The target is a PepSY domain-containing protein from Amaricoccus, possibly just one domain of it: MRIVPLAFAATLTALPAAAQNLPPANSLPLSEVVAKVEKTQPVRVFTEIEWEDDGYWDFDFINTDNRRARIRIDPFSGEPWSRRR

The starting design is a 73-residue minibinder: SRRARRAARARLTIDREEGVVTLTLRVDAAGGARPVEVVVMRYSPEEYRENRREILDRAMERMRREMEAAAAA

The two are predicted to dock like this:
Amino acid sequence: MRIVPLAFAATLTALPAAAQNLPPANSLPLSEVVAKVEKTQPVRVFTEIEWEDDGYWDFDFINTDNRRARIRIDPFSGEPWSRRR
Amino acid sequence: SRRARRAARARLTIDREEGVVTLTLRVDAAGGARPVEVVVMRYSPEEYRENRREILDRAMERMRREMEAAAAA
């Protein structure tokens, strides 16, 4: 065990590297987000669904016109993401 | 945009072709030397429709596990 193992510990090692890499636990389930995107966008096939550490889902898809499209989605509302104040 | 340069991240594709719903989960390892995992999950349309929440939640759990494994490698 090191000298300052946890450095009062409580403070730093628990901070949210995992939260940065994953959607918040209290956000909408991915299933609901996907369903909303499918209902509001002309999705033919998703090519990519990524979580961005800026706090949104990044959806890339090919639309029903067979063109690439991209939309950012708020994980709490399932609506298009916009920078918050 | 893709500045993260292979920081561990995950991509999910949901493809609906006649008779099959295919979920492809791709987890890229930090460092980008190789795609760490590509997981393909196939369901009938009925199975997907009836269990969509559980299926997508399971895909997210798998994503977490694969990203953790990729970070440890």
């Amino acid at each position: 065990m090191r000298i300052v193992p946890l450095a009062f510990a409580a403070t730093l090692t628990a901070l949210p590297a995992a939260a940065q890499n994953l959607p918040p636990a209290n956000s909408l389930p991915l299933s609901e987000v996907v369903a909303k995107v499918e209902k509001t966008q002309p999705v033919r096939v998703f090519t990519e669904i990524e979580w961005e550490d800026d706090g949104y889902w990044d959806f890339d898809f090919i639309n029903t016109d067979n063109r690439r499209a991209r939309i950012r989605i708020d994980p709490f509302s399932g609506e298009p993401w916009s920078r918050r104040r | 945009s893709r500045r993260a340069r292979r920081a561990a991240r995950a991509r999910l594709t949901i493809d609906r072709e006649e008779g099959v719903v295919t979920l492809t989960l791709r987890v890229d390892a930090a460092g980008g030397a190789r795609p760490v995992e590509v997981v393909v999950m196939r369901y009938s349309p009925e199975e997907y429709r009836e269990n969509r929440r559980e299926i997508l939640d399971r895909a997210m759990e798998r994503m977490r596990r694969e990203m953790e494994a990729a970070a440890a490698a």

The site on the target includes a strand running from V45 to E52, which carries the acidic E48 and E50, and a helix bearing L30, S31 and V34. Nearby are W57 and a loop containing N21, L22 and P23. The starting binder lays its first strand along the target's strand and rests its helix against the target's helix and loop.

All structures and binding effects here come from a model, so experiments might show something different. Each trial edits the binder and is compared with the reference, meaning the best design so far.

What does S1G do to a binder loop serine that has no stable contact with the target?

Prediction: Predicted affinity is essentially unchanged, and the starting design remains the reference. Glycine also makes no lasting contact. Binder R11 loses its salt bridge to target E50, at no evident cost.

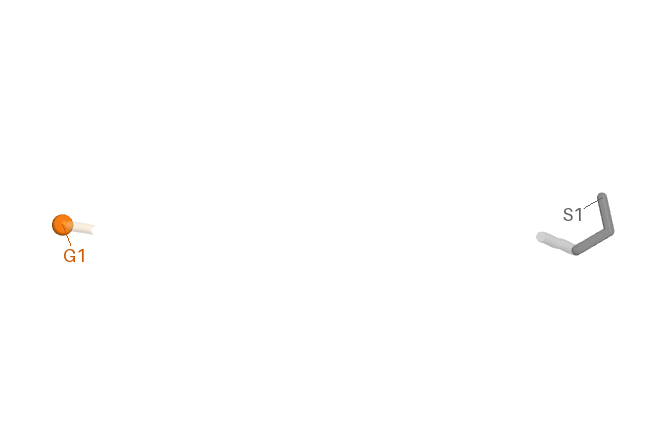
S1G, with the old side chain gray and the new residue orange; target residues, blue in other close-ups, are too distant to be drawn. Here and below, any dashes link polar atoms that lie close in one sampled model; only those that persist from model to model count as bonds in the text.

Binder L12 shares a backbone hydrogen bond with target I49. What happens with L12A?

Prediction: Predicted affinity is lower, and the model cannot place the binder reliably. Alanine can form the same backbone bond, so the leucine side chain probably matters, perhaps by supporting the strand with its nonpolar bulk.

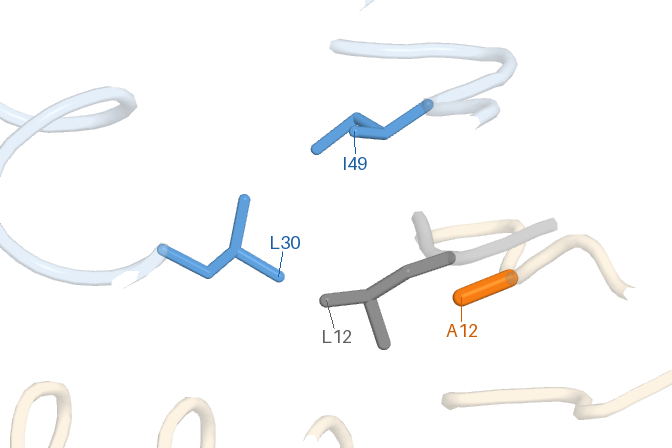
L12A, shown with target L30 and I49.

What if L12R puts a long, charged side chain at that position opposite target I49?

Prediction: This also lowers predicted affinity and leaves the binding mode uncertain. Together with alanine, the result suggests that the position needs both size and hydrophobic character.

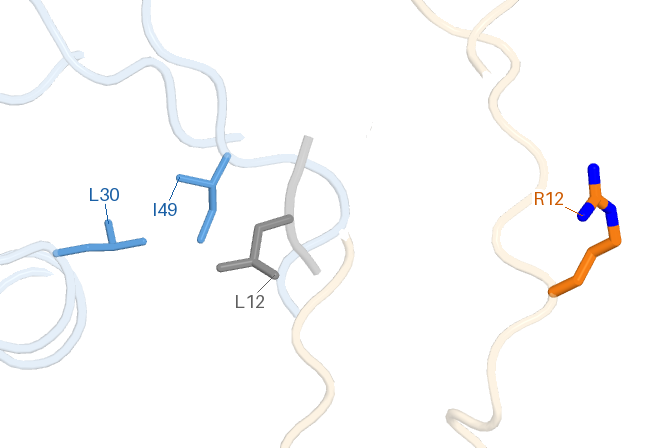
L12R, shown with target L30 and I49.

On the binder helix, R52 forms a salt bridge with target E38. How does R52K fare?

Prediction: Predicted affinity is higher, and R52K enters the reference. Lysine keeps the salt bridge, while binder I14, R16 and D57 gain hydrogen bonds to the target backbone at T47, F46 and S31, respectively. The smaller charged group may let the strand and helix settle more closely.

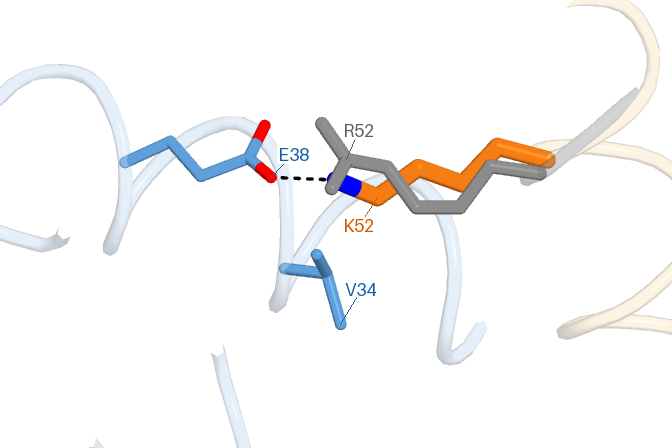
R52K beside target V34 and E38.

Binder R11, on the strand, forms salt bridges with target E48 and E50. Binder R64, on the helix, touches target L22 and hydrogen-bonds to the P23 backbone. What comes of combining R11H and R64L?

Prediction: Predicted affinity is far lower, and no dependable arrangement of the complex emerges. Histidine is mostly neutral and probably serves the glutamates poorly, but the effects of the two edits cannot be separated.

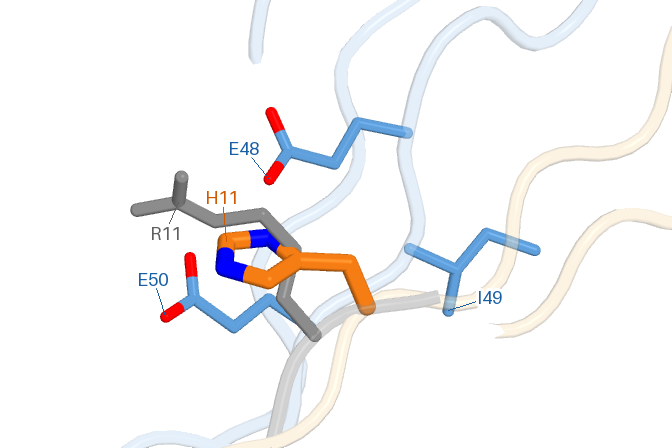
R11H opposite target E48, I49 and E50.

What does R11T alone do to the binder position that bridges target E48 and E50?

Prediction: The edit gives lower predicted affinity. Threonine touches target E50 but forms no salt bridge, the binder shifts, and its R16 loses the hydrogen bond to target F46. A short, neutral side chain seems ill suited to this acidic patch.

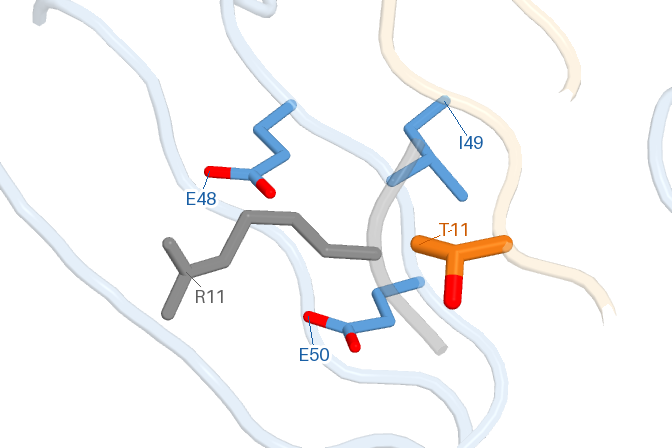
R11T opposite target E48, I49 and E50.

R53 on the binder helix lies against target S31. What is the effect of R53K?

Prediction: Predicted affinity comes out lower. Lysine still meets S31, but the binder moves, and its I14 and R16 lose their hydrogen bonds to target T47 and F46. Since the charge is preserved, arginine's shape may help keep the binder aligned.

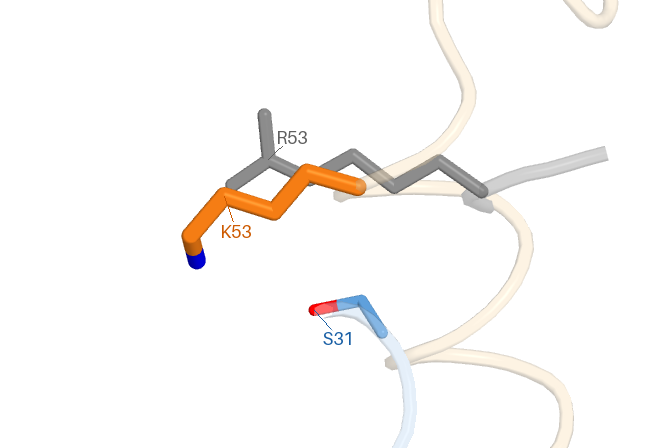
R53K next to target S31.

In the reference, R16 on the binder strand rests on target V45 and hydrogen-bonds to the F46 backbone. What follows from R16W?

Prediction: With higher predicted affinity, R16W joins R52K in the reference. Tryptophan keeps both interactions, although binder L56 comes away from target S31. Its broad ring probably covers the nonpolar valine better while still offering a hydrogen-bond donor.

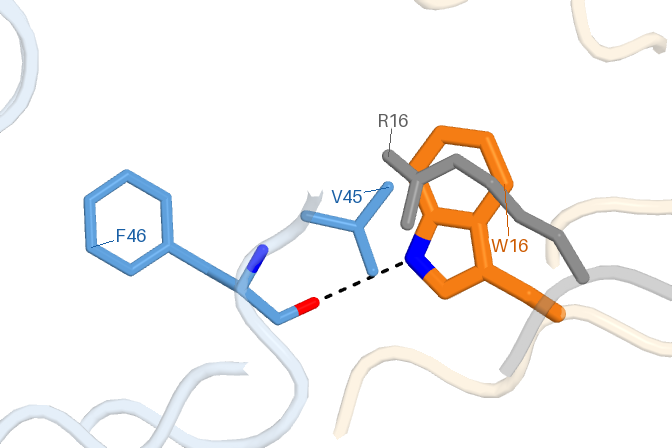
R16W with target V45 and F46.

R9 on the binder strand now forms salt bridges with target E50 and E52. How does R9Y compare?

Prediction: Predicted affinity is lower. The binder shifts, and tyrosine only grazes target N21. Losing a positive charge beside the glutamates is the likely cause.

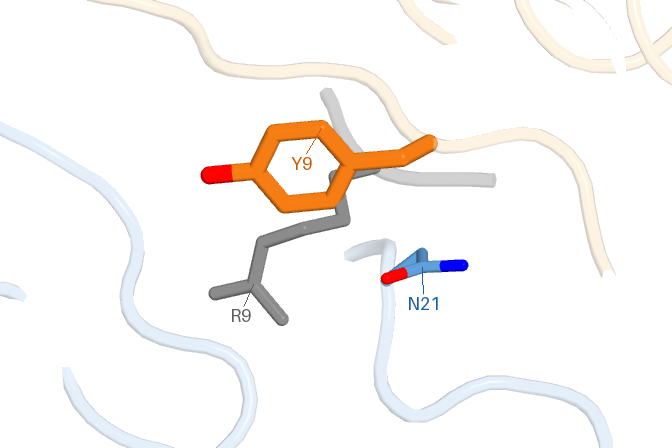
R9Y near target N21.

What happens when W16M replaces the binder ring that covers target V45 and bonds to the F46 backbone?

Prediction: Methionine lowers predicted affinity. It still touches V45, but the bond to F46 is gone, as is the one from binder D57 to target S31. A flexible, nonpolar chain apparently cannot stand in for a ring with a donor.

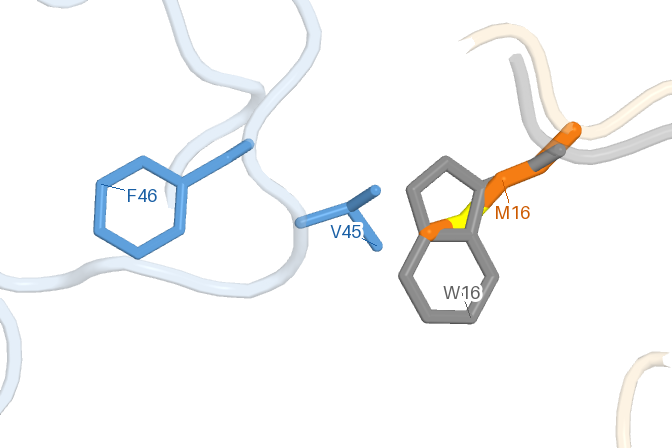
W16M with target V45 and F46.

The backbone of binder loop residue A8 hydrogen-bonds to target N21, while binder R64 contacts target L22 and P23. What do A8S and R64I do together?

Prediction: Predicted affinity is higher, and both edits pass into the reference. The binder repositions, with its S8 backbone bonding to target E52 and its I64 lying against target W57. Binder R9 gains a backbone hydrogen bond with target W51 and packing against W51 and D53, while some helix contacts with target S31 and V34 are lost. Longer strand pairing and a nonpolar partner for W57 may both help, but neither edit can take sole credit.

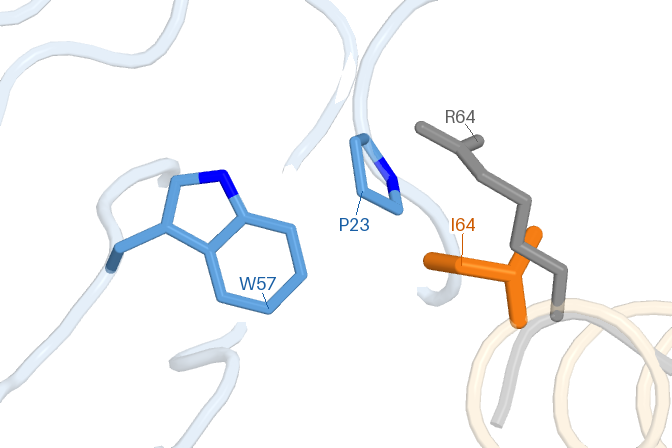
R64I with target P23 and W57.

M60 on the binder helix sits against target L30, S31 and V34. What does M60G change?

Prediction: The result is lower predicted affinity. Glycine scarcely reaches L30, and although binder L56, D57 and M63 find new contacts, others disappear. Removing the side chain probably leaves a hydrophobic gap, and glycine may also loosen the helix.

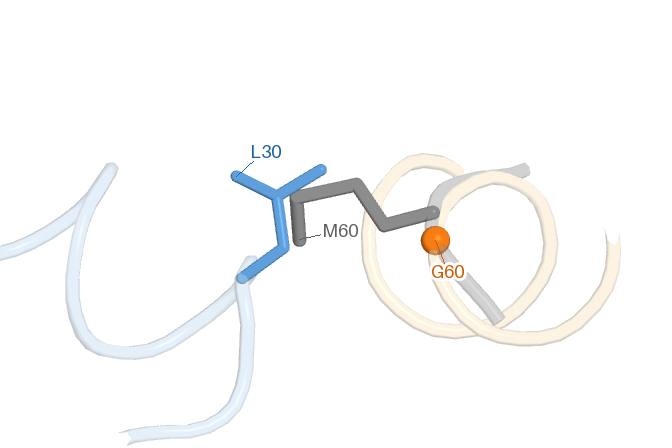
M60G near target L30.

Binder loop residue A30 brushes target N21, and binder helix residue M63 leans on target E50. How do A30K and M63V fare as a pair?

Prediction: Predicted affinity is much lower. Neither new residue holds a contact with the target, and the binder shifts, taking its R9 away from target W51 and D53. Valine's short reach and poor fit in helices could contribute, but so could the added lysine.

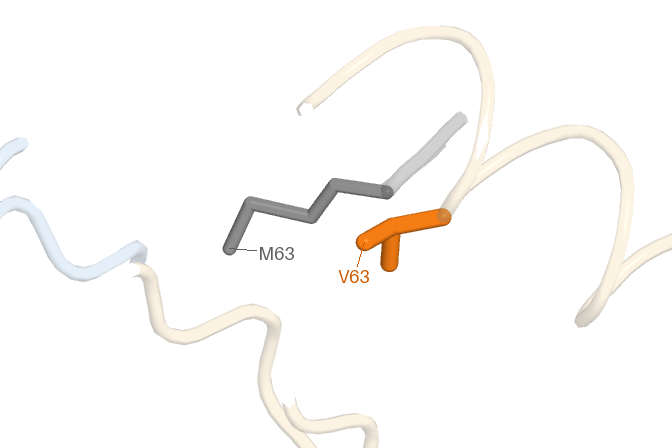
M63V, with no target residue close enough to be drawn.

Binder S8 bonds through its backbone to target E52, and I14 on the binder strand touches target F46 and T47. What is the effect of S8A with I14Y?

Prediction: Predicted affinity stays about level, so neither edit is kept. Tyrosine retains the contacts of I14, including its backbone bond to T47, and also reaches target I49, while alanine only skims target N21 and D53. As the binder shifts, its helix gains contacts with target L30 and S31, and its R9 leaves target W51 and D53. The gains and losses may cancel.

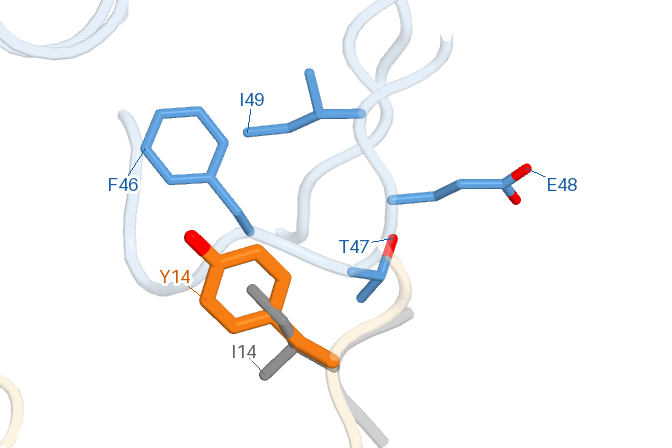
I14Y along target F46, T47, E48 and I49.

Binder R11 still bridges target E48 and E50. What does R11T do in the present reference?

Prediction: Again, predicted affinity is lower. Threonine touches E48 without a salt bridge. Binder R9 pairs with target E50 in the shifted complex but gives up W51 and D53, and this apparently does not make up for the missing arginine.

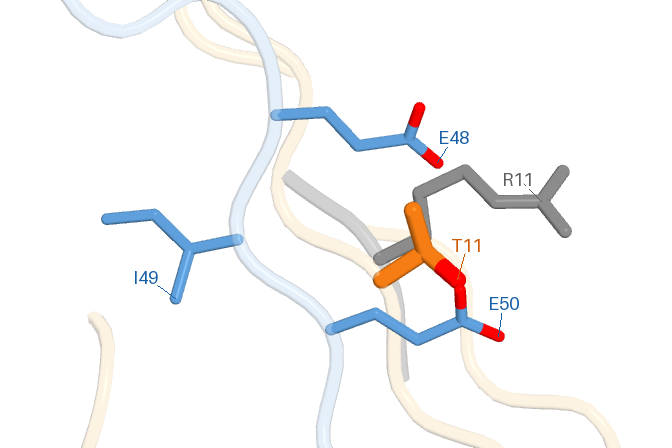
R11T beside target E48, I49 and E50.

Binder W16 continues to rest on target V45. What if W16S makes it small and polar?

Prediction: Serine yields lower predicted affinity and has no persistent target contact. It can donate a hydrogen bond, but is probably too short to reach the target or cover the valine.

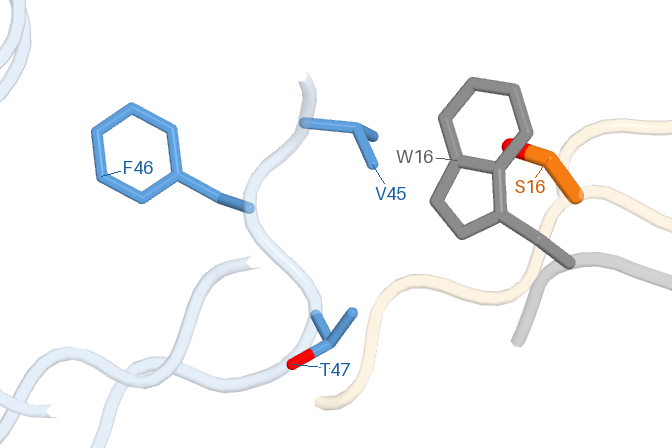
W16S with target V45, F46 and T47.

How does I64V, which removes one carbon from the binder residue facing target W57, affect the design?

Prediction: Predicted affinity is lower. Valine loses W57 and makes only glancing contact with target L22 and P23. The binder shifts, regaining helix contacts with target S31 and V34 while its R9 parts from target W51 and D53. This suggests that isoleucine's extra reach helps hold the reference's orientation.

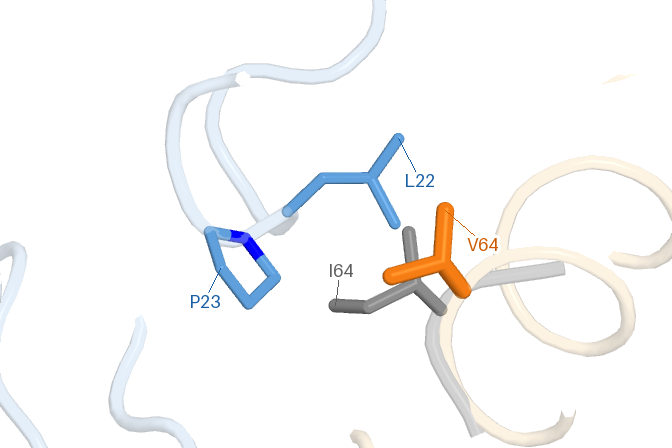
I64V near target L22 and P23.

What about W16A, which swaps the binder's ring on target V45 for a methyl group?

Prediction: Here too predicted affinity is lower. Alanine makes no steady contact and the rest of the interface is unchanged, which points to a direct contribution from the tryptophan.

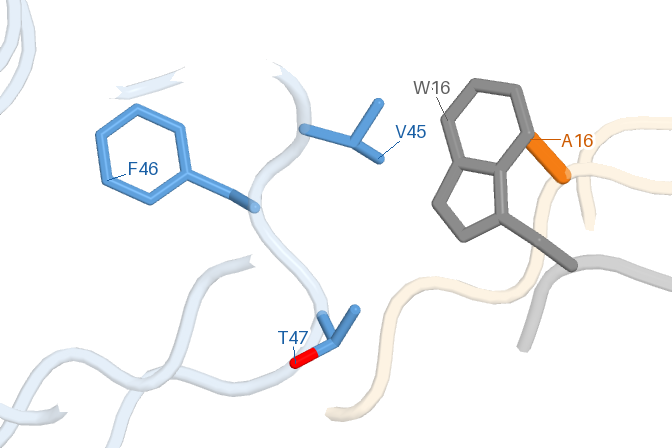
W16A with target V45, F46 and T47.

Binder R11 pairs with target E48 and E50, and binder M60 covers target L30, S31 and V34. What happens when R11T and M60G are combined?

Prediction: Together they lower predicted affinity, as each does alone. Threonine touches both glutamates without salt bridges, and glycine hardly meets L30. The binder shifts, and its R9 trades target W51 and D53 for a salt bridge with E50. Lost charge pairing and lost packing probably both count.

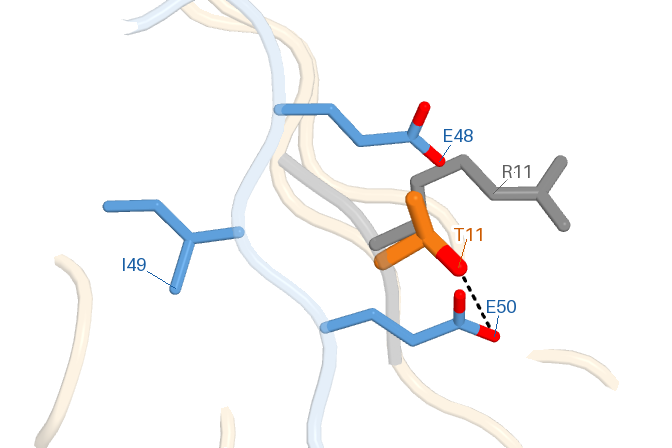
R11T, from the pair with M60G, with target E48, I49 and E50.

The best design overall carries A8S, R16W, R52K and R64I. Its interface is modelled with confidence, and its predicted affinity is far higher than that of the starting design.

Its sequence is: SRRARRASRARLTIDWEEGVVTLTLRVDAAGGARPVEVVVMRYSPEEYRENKREILDRAMERMIREMEAAAAA

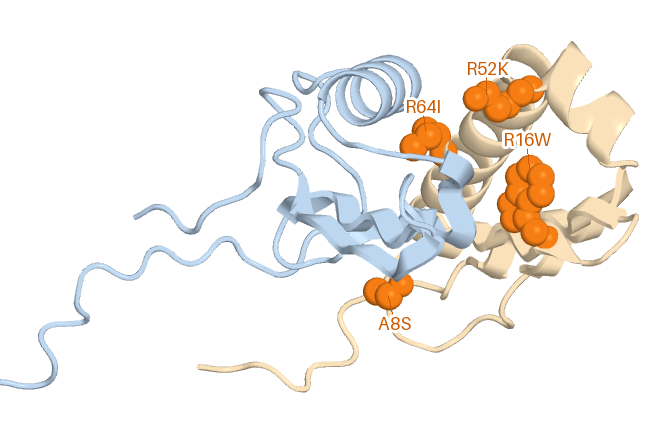
The final complex, with the target pale blue, the binder pale orange and the side chains that differ from the start as orange spheres.

Against this target, the predictions favor a binder that pairs backbone to backbone with target T47, I49, W51 and D53, using its own positions 7 to 14. Along that stretch they favor arginine at binder position 11, for target E48 and E50, and at position 9, near the acidic end of the target strand. Binder position 12 does best with leucine against target I49, and position 16 with tryptophan over target V45.

On the binder helix, the predictions favor nonpolar side chains with enough reach: M60 against target L30 and V34, and I64 against target W57, the latter introduced together with S8. Binder M63, M67 and A71 extend that face across target E50, W51 and L22, though none is tested alone. Lysine is preferred at binder position 52 and arginine at 53, although neither is among the final contacts, so the same conservative swap has to be judged at each position.

The edits to avoid, by these predictions, are those that remove the positive charge at binder position 9 or 11, put a small or charged residue at 12, replace the ring at 16, or shorten the side chain at 60 or 64, along with the pairing of A30K and M63V.